# Reading a nanobody interface with streptothricin hydrolase

The starting design was a 118-residue nanobody set against helices, strands and loops of streptothricin hydrolase. All structures and outcomes described here were computed, and none was measured.

Target sequence: MKRALLAIDVQYEYFTGKMPIQYPAGTFEKILQAVDAANRSKIAVILIRHGSPQKDAAVFKQGSREWDIHEELMKREHLRIIDKNLPGSFTNTELGDLLREIGIDTIVVCGYMTQMCCDTTARQAVHLGFSVEFLSDATGTLDIANYAGKITAAELHKAILVTQAMRFSQVISTDEWIKNVTGDGSVRQEAHGV

Starting nanobody: QVQLVESGGGLVQAGGSLRLSCAASRSIIRFYLMGWYRQAPGKQRELVADISRRGRPYYADSVKGRFTIARDNAKNTAYLQMNSLKPEDTAVYYCNAVYFSGKFERLWGQGTQVTVSS

Folding the sequences together gives this model.
Amino acid sequence: MKRALLAIDVQYEYFTGKMPIQYPAGTFEKILQAVDAANRSKIAVILIRHGSPQKDAAVFKQGSREWDIHEELMKREHLRIIDKNLPGSFTNTELGDLLREIGIDTIVVCGYMTQMCCDTTARQAVHLGFSVEFLSDATGTLDIANYAGKITAAELHKAILVTQAMRFSQVISTDEWIKNVTGDGSVRQEAHGV
Amino acid sequence: QVQLVESGGGLVQAGGSLRLSCAASRSIIRFYLMGWYRQAPGKQRELVADISRRGRPYYADSVKGRFTIARDNAKNTAYLQMNSLKPEDTAVYYCNAVYFSGKFERLWGQGTQVTVSS
């Protein structure tokens, strides 16, 4: 199993901008923990950055502070930053070619938002032949209201996790994922020696 | 055992140009990515540019339009053409290559100083 960790759209728009992430609590700390574990285990870390190239963009305006990737994430070792303009990280980007060229078969998803760029990227990846691990507490969202209705961040997040687990991804907590990539099955045997 | 030998650094006035080279002691075809990172005093090492085995470049926003990366597999060398240099480009530039040998691995050059005076 050759993994790459995608940290999707961890940008200031979701922290201090117009779209502050609300749920679950502590997603950013879990993202950093996943990235640190990936780097210790020599798993490729790729940062995805969403941008709106339109000069009057309301969110994710290219060149703005809100478009910047969070500085604490930028400090971590990463293989490449991939810029995108659509929710799916593979659409009109070099991501697919890069992953195949370095021999990746499994994508680990963390970042924002659970129902949008994370969900779209995970579904794209499955259709492209990748396995997906979707980090349940290192992805997050906010309350959404539009013409179709309204939903809380918690309801939306759960709905997407449940759907991901049906057909697309292994949905897994960050702590369990870290144990899997830094430990081995012998720890489980020792702990359950019954 | 592959070694990366860097050259082309030096002192240049703002607005000037330099070309960095990174020559590998063996074939670079196995390198999925080759490129440069840079580190200014008191700062973290940052990716400047890299180029995939298929020739697809990436550039940091701070250098887009001014720097051009190329790789020549026949000569086992990568090149970074740096134009319109600014004092902010002053750093030690490190060649980097990425390959996979059971795990994701990196090779680093020794670094070359680039100094841009105003």

Numbering runs sequentially along each chain rather than by an antibody scheme. The nanobody's Tyr32, Leu33, Val98 and Phe104 covered a nonpolar patch that included target Ala44, Leu79, Leu98 and Ile102. Around it, CDR2 formed salt bridges with target Arg80, Asp97 and Glu101, and CDR3 with target Lys42 and Glu77. Each design was made from, and compared with, the best one so far, called the parent sequence.

## 1. S52N + K103R

Ser52 in CDR2 grazed target Arg80 and Glu101, while Lys103 in CDR3 lay against target Lys42. Predicted binding showed a loss relative to the parent sequence. The variant had no reliable pose, leaving it unclear which of the larger side chains was responsible.

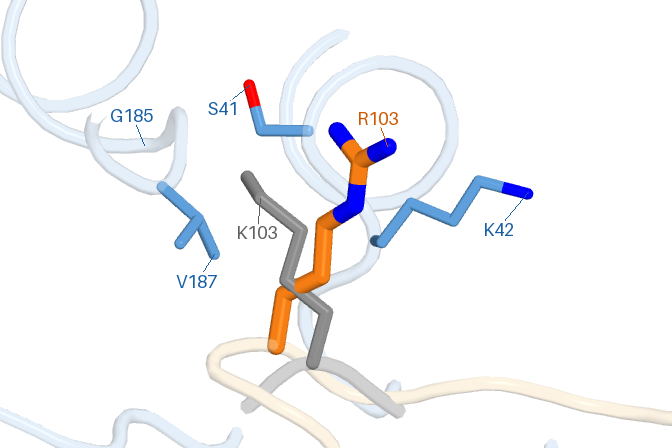
K103R near target Ser41 and Lys42, with the old side chain gray, the new one orange and target residues blue. Dashes in these pictures mark polar contacts in a single prediction; the discussion ignores those that don't recur across predictions.

## 2. R54H + Y58F

In CDR2, Arg54 leaned on target Glu101 and hydrogen-bonded to it through its backbone, while Tyr58 rested on target Arg80 and Ile81. In short, binding was likely worse. New contacts were uncertain, but losing either the positive charge near the glutamate or the tyrosine hydroxyl may have mattered.

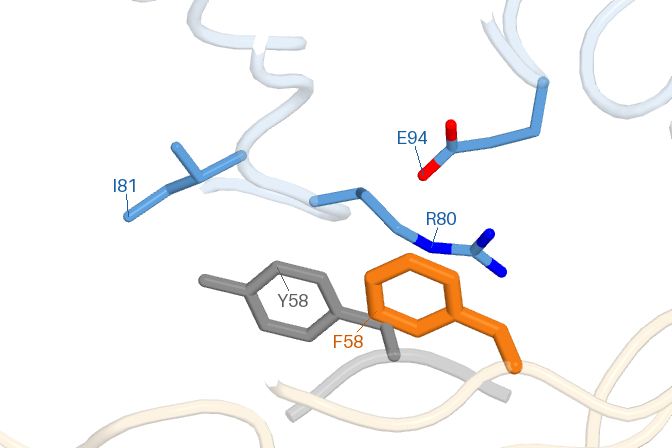
Y58F beside target Arg80, Ile81 and Glu94.

## 3. D50L + S52I

The binder's Asp50 formed a salt bridge with target Arg80, which its Ser52 brushed along with target Glu101. Modelled binding worsened sharply, and no dependable pose emerged. Nonpolar side chains probably suited these charged neighbours poorly, since covering a charge without a partner is costly.

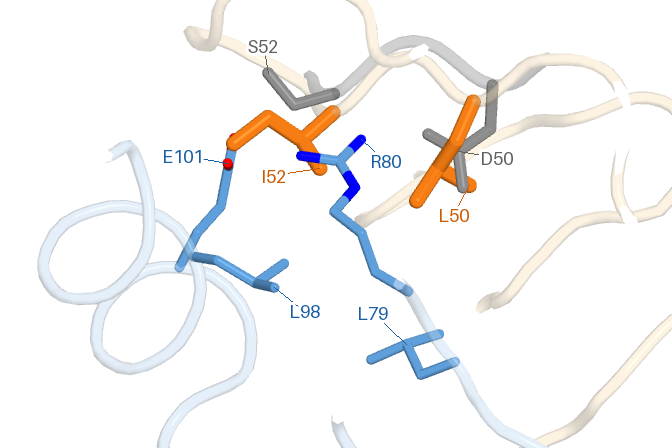
D50L + S52I laid onto the parent's pose, near target Arg80 and Glu101.

## 4. L33F + Y58I

Leu33 in CDR1 touched target Leu79 and Leu98, and the binder's Tyr58 met target Arg80 and Ile81. Predicted binding went down against the parent sequence. Placement was uncertain, though phenylalanine may have crowded the patch, or isoleucine may have been a poor substitute for a flat ring.

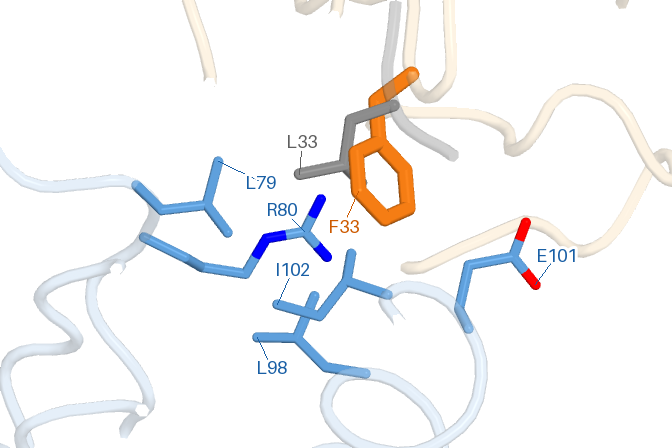
L33F among target Leu79, Leu98 and Ile102.

## 5. S52L + F104P

The binder's Ser52 lay at the edge of target Arg80 and Glu101, and its Phe104 covered target Ala44 and Leu79. The complex was predicted to form far less readily, with no settled pose. Proline removes both the aromatic ring and the backbone NH, so it could have disrupted CDR3, although leucine beside charged groups was also suspect.

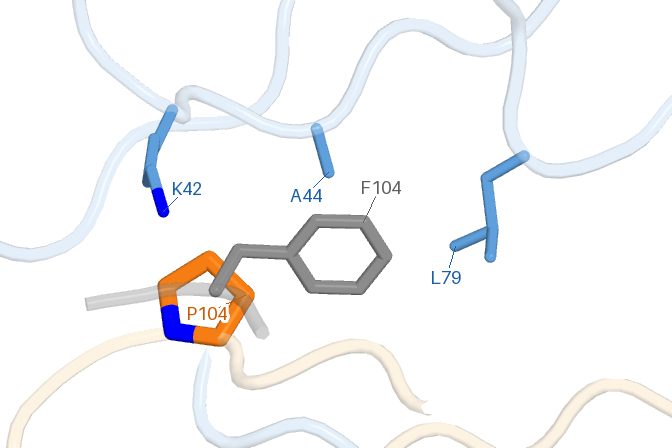
F104P laid onto the parent's pose, near target Lys42, Ala44 and Leu79.

## 6. R30K + F100N

Arg30 in CDR1 had no consistent target contact, and Phe100 in CDR3 rested against target Lys2. The pair was a probable improvement, and this design became the parent sequence.

The binder's Lys30 also lacked a steady partner, but its Asn100 hydrogen-bonded to the backbone of target Ile102. Elsewhere on the binder, Phe104 gained a backbone-to-backbone hydrogen bond with target Lys42, Leu33 reached target Ile102, and Arg56 settled against target Asp97. Its Arg53 and Arg54 lost their packing against target Glu101, and Arg53 lost its salt bridge too. The smaller, polar side chain may have let the loops reseat, though neither swap was tested alone.

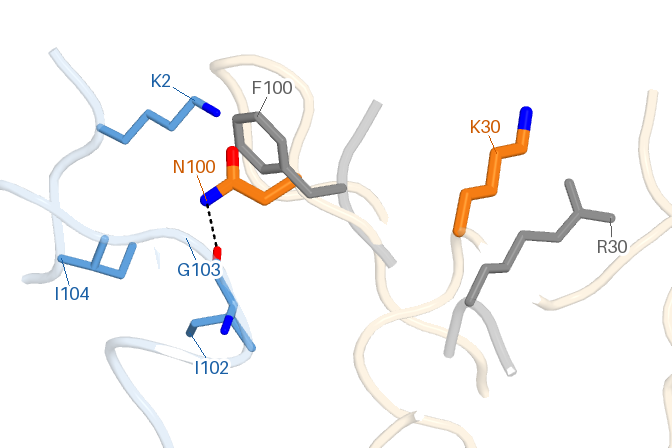
R30K + F100N with target Lys2, Ile102 and Gly103.

## 7. Y58I + F104Y

The binder's Tyr58 now lay on target Arg80 and Glu94. Its Phe104, besides the backbone bond, touched target Ile43, Ala44 and Leu79. When binding was modelled, the result was a large loss relative to the parent sequence. No clear pose emerged, but a hydroxyl on the nonpolar patch or the missing ring at position 58 could have been the cause.

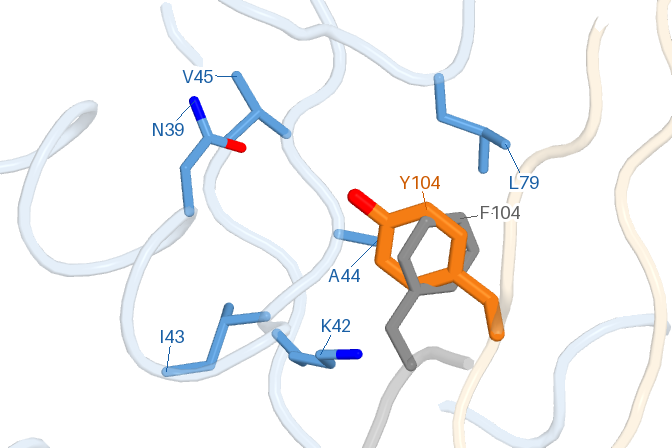
F104Y near target Lys42, Ile43, Ala44 and Leu79.

## 8. N100Q + F104E

The binder's Asn100 bonded to the backbone of target Ile102, while its Phe104 covered target Ile43, Ala44 and Leu79. The short version was likely much worse binding. New contacts could not be assigned. Putting a carboxylate on a nonpolar surface seemed the likelier problem, although the longer glutamine may have contributed.

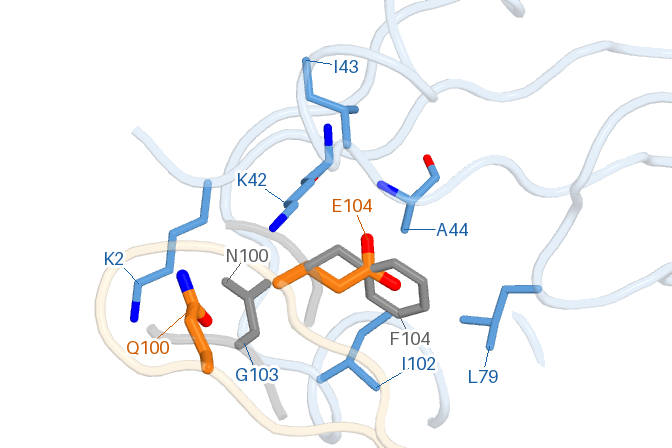
N100Q + F104E laid onto the parent's pose, with target Ile43, Ala44, Leu79 and Ile102.

## 9. Y58R + G102A

The binder's Tyr58 contacted target Arg80 and Glu94, and its Gly102 skimmed target Met1 and Lys2. Expected binding worsened greatly, without a trustworthy pose. The new arginine may have been repelled by target Arg80, or alanine may have restricted a turn in CDR3.

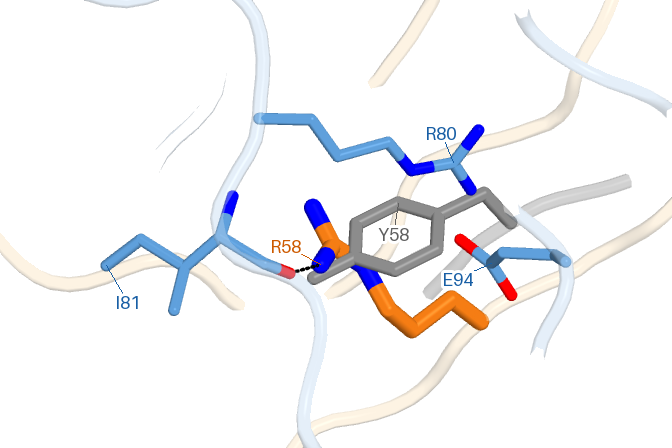
Y58R beside target Arg80, Ile81 and Glu94.

## 10. E105L + R106P

In CDR3, Glu105 and Arg106 formed salt bridges with target Lys42 and Glu77, respectively. Computed binding fell far below that of the parent sequence. The variant could not be placed reliably. Neither replacement could keep its salt bridge, and proline may also have distorted the loop.

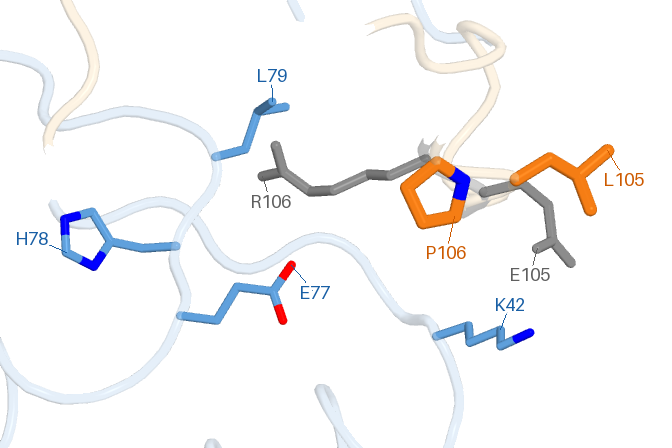
E105L + R106P laid onto the parent's pose, near target Lys42 and Glu77.

## 11. R56D + Y58R

In CDR2, Arg56 made a salt bridge with target Asp97, and Tyr58 sat on target Arg80 and Glu94. With these swaps, the modelled complex formed much less readily. Its geometry was unresolved, but both swaps plausibly brought like charges together: aspartate by target Asp97 and arginine by target Arg80.

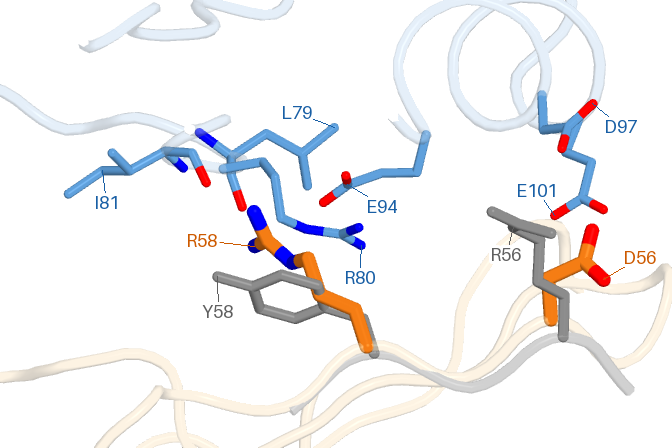
R56D + Y58R laid onto the parent's pose, near target Arg80, Glu94 and Asp97.

## 12. L33I + S52D

In this parent, Leu33 touched target Ile102, and Ser52 hydrogen-bonded to target Glu101. The pair was a probable severe impairment, with no convincing pose. Aspartate may have repelled the glutamate, while isoleucine's branching near the backbone may have altered the packing.

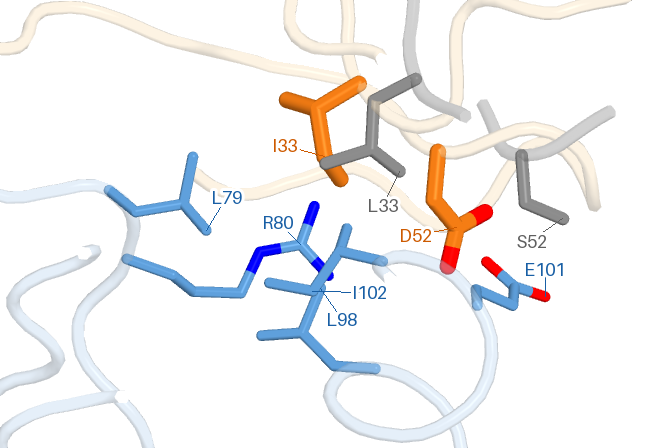
L33I + S52D with target Leu98, Glu101 and Ile102.

## 13. Y32W + Y58E

The binder's Tyr32 lay against target Glu101 and Ile102, and its Tyr58 against target Arg80 and Glu94. The binding prediction was a heavy loss relative to the parent sequence. New contacts remained unknown. Tryptophan may have been too bulky, and glutamate gave up a ring while adding negative charge near target Glu94.

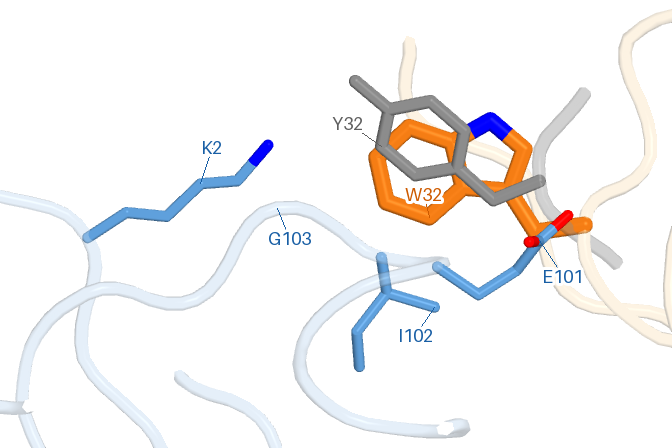
Y32W near target Lys2, Glu101 and Ile102.

## 14. Y32L + Y99L

Tyr32 in CDR1 touched target Glu101 and Ile102, whereas Tyr99 in CDR3 had no lasting target contact. In brief, binding was likely far better, and both swaps were carried into the parent sequence.

The binder's Leu32 kept only the contact with target Ile102, and its Leu99 found no steady partner. Framework Tyr37 gained a hydrogen bond to the backbone of target Leu79, and the backbone of binder Ser101 gained one to target Lys2. Binder Asn100 lost its hydrogen bond, suggesting that this bond was dispensable. A compact leucine may have fitted target Ile102 better, but Y99L could equally have helped by reshaping CDR3.

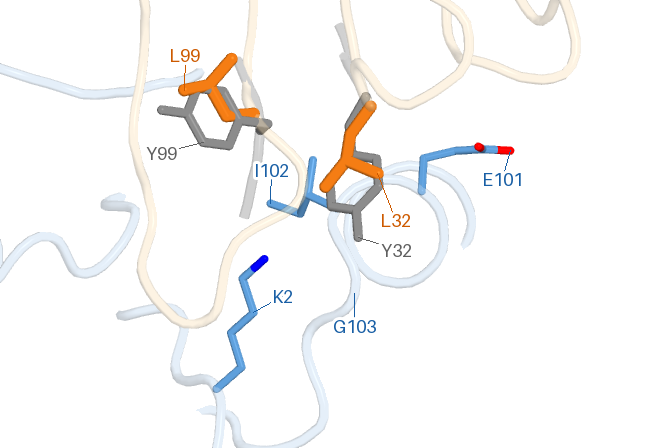
Y32L + Y99L with target Lys2, Glu101 and Ile102.

## 15. G102D + R106Q

The binder's Gly102 lightly touched target Lys2, and its Arg106 formed a salt bridge with target Glu77. Predicted binding held about level, and the parent sequence was kept.

The new Asp102 only grazed target Met1 and Lys2, while Gln106 hydrogen-bonded to target Glu77. In the framework, Tyr37 lost its hydrogen bond, and Asp61 no longer sat near the like charge of target Asp83. A neutral polar partner may have sufficed for target Glu77, or gains and losses may have cancelled.

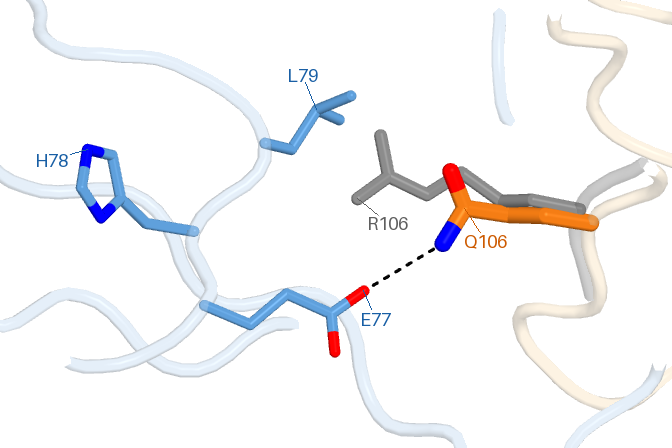
R106Q beside target Glu77, His78 and Leu79.

## 16. D50S + Y58K

Two binder residues met target Arg80: Asp50 through a salt bridge, and Tyr58 through packing that extended to target Glu94. Expected binding was far down against the parent sequence, and no firm pose was found. Removing the arginine's acidic partner while adding a nearby positive charge was probably unfavourable.

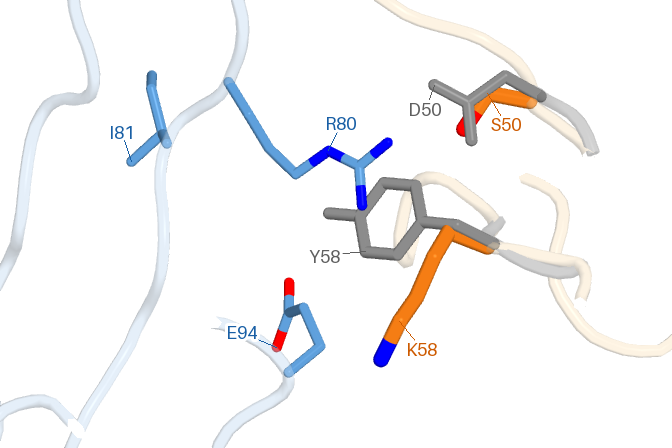
D50S + Y58K laid onto the parent's pose, near target Arg80, Ile81 and Glu94.

## The final design and the target's preferences

Design 14, carrying R30K + Y32L + Y99L + F100N, was the best overall and was predicted to bind far better than the start.

Final nanobody: QVQLVESGGGLVQAGGSLRLSCAASRSIIKFLLMGWYRQAPGKQRELVADISRRGRPYYADSVKGRFTIARDNAKNTAYLQMNSLKPEDTAVYYCNAVLNSGKFERLWGQGTQVTVSS

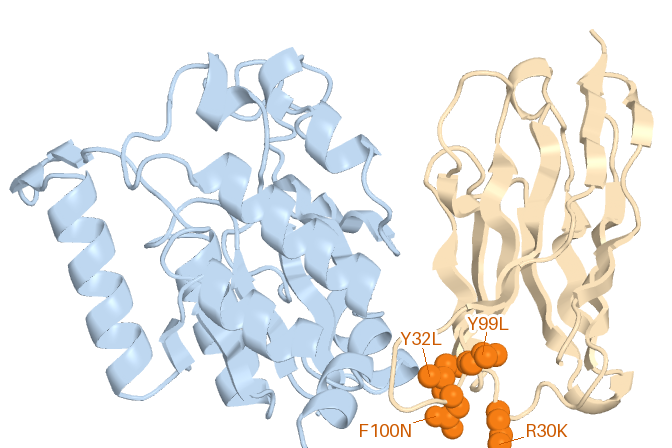
The final complex, with the target pale blue, the binder pale orange and the side chains that differ from the start as orange spheres.

The predictions favoured nonpolar contacts bordered by matched charges. In the confidently modelled final interface, binder Leu32 and Leu33 met target Ile102, and binder Phe104 covered target Ile43, Ala44 and Leu79. The binder's acidic Asp50 and Glu105 paired with target Arg80 and Lys42, and its Arg54, Arg56 and Arg106 with target Glu101, Asp97 and Glu77.

On the binder, they also favoured a small serine at 52 and tyrosine at 58, while glutamine appeared tolerable at 106. Every design that replaced Ser52, Tyr58 or Phe104 fared worse, although paired swaps left individual blame uncertain. The predictions argued against facing like charges, trading salt bridges for nonpolar side chains, adding polarity at binder position 104, and putting proline in the contacting stretch of CDR3.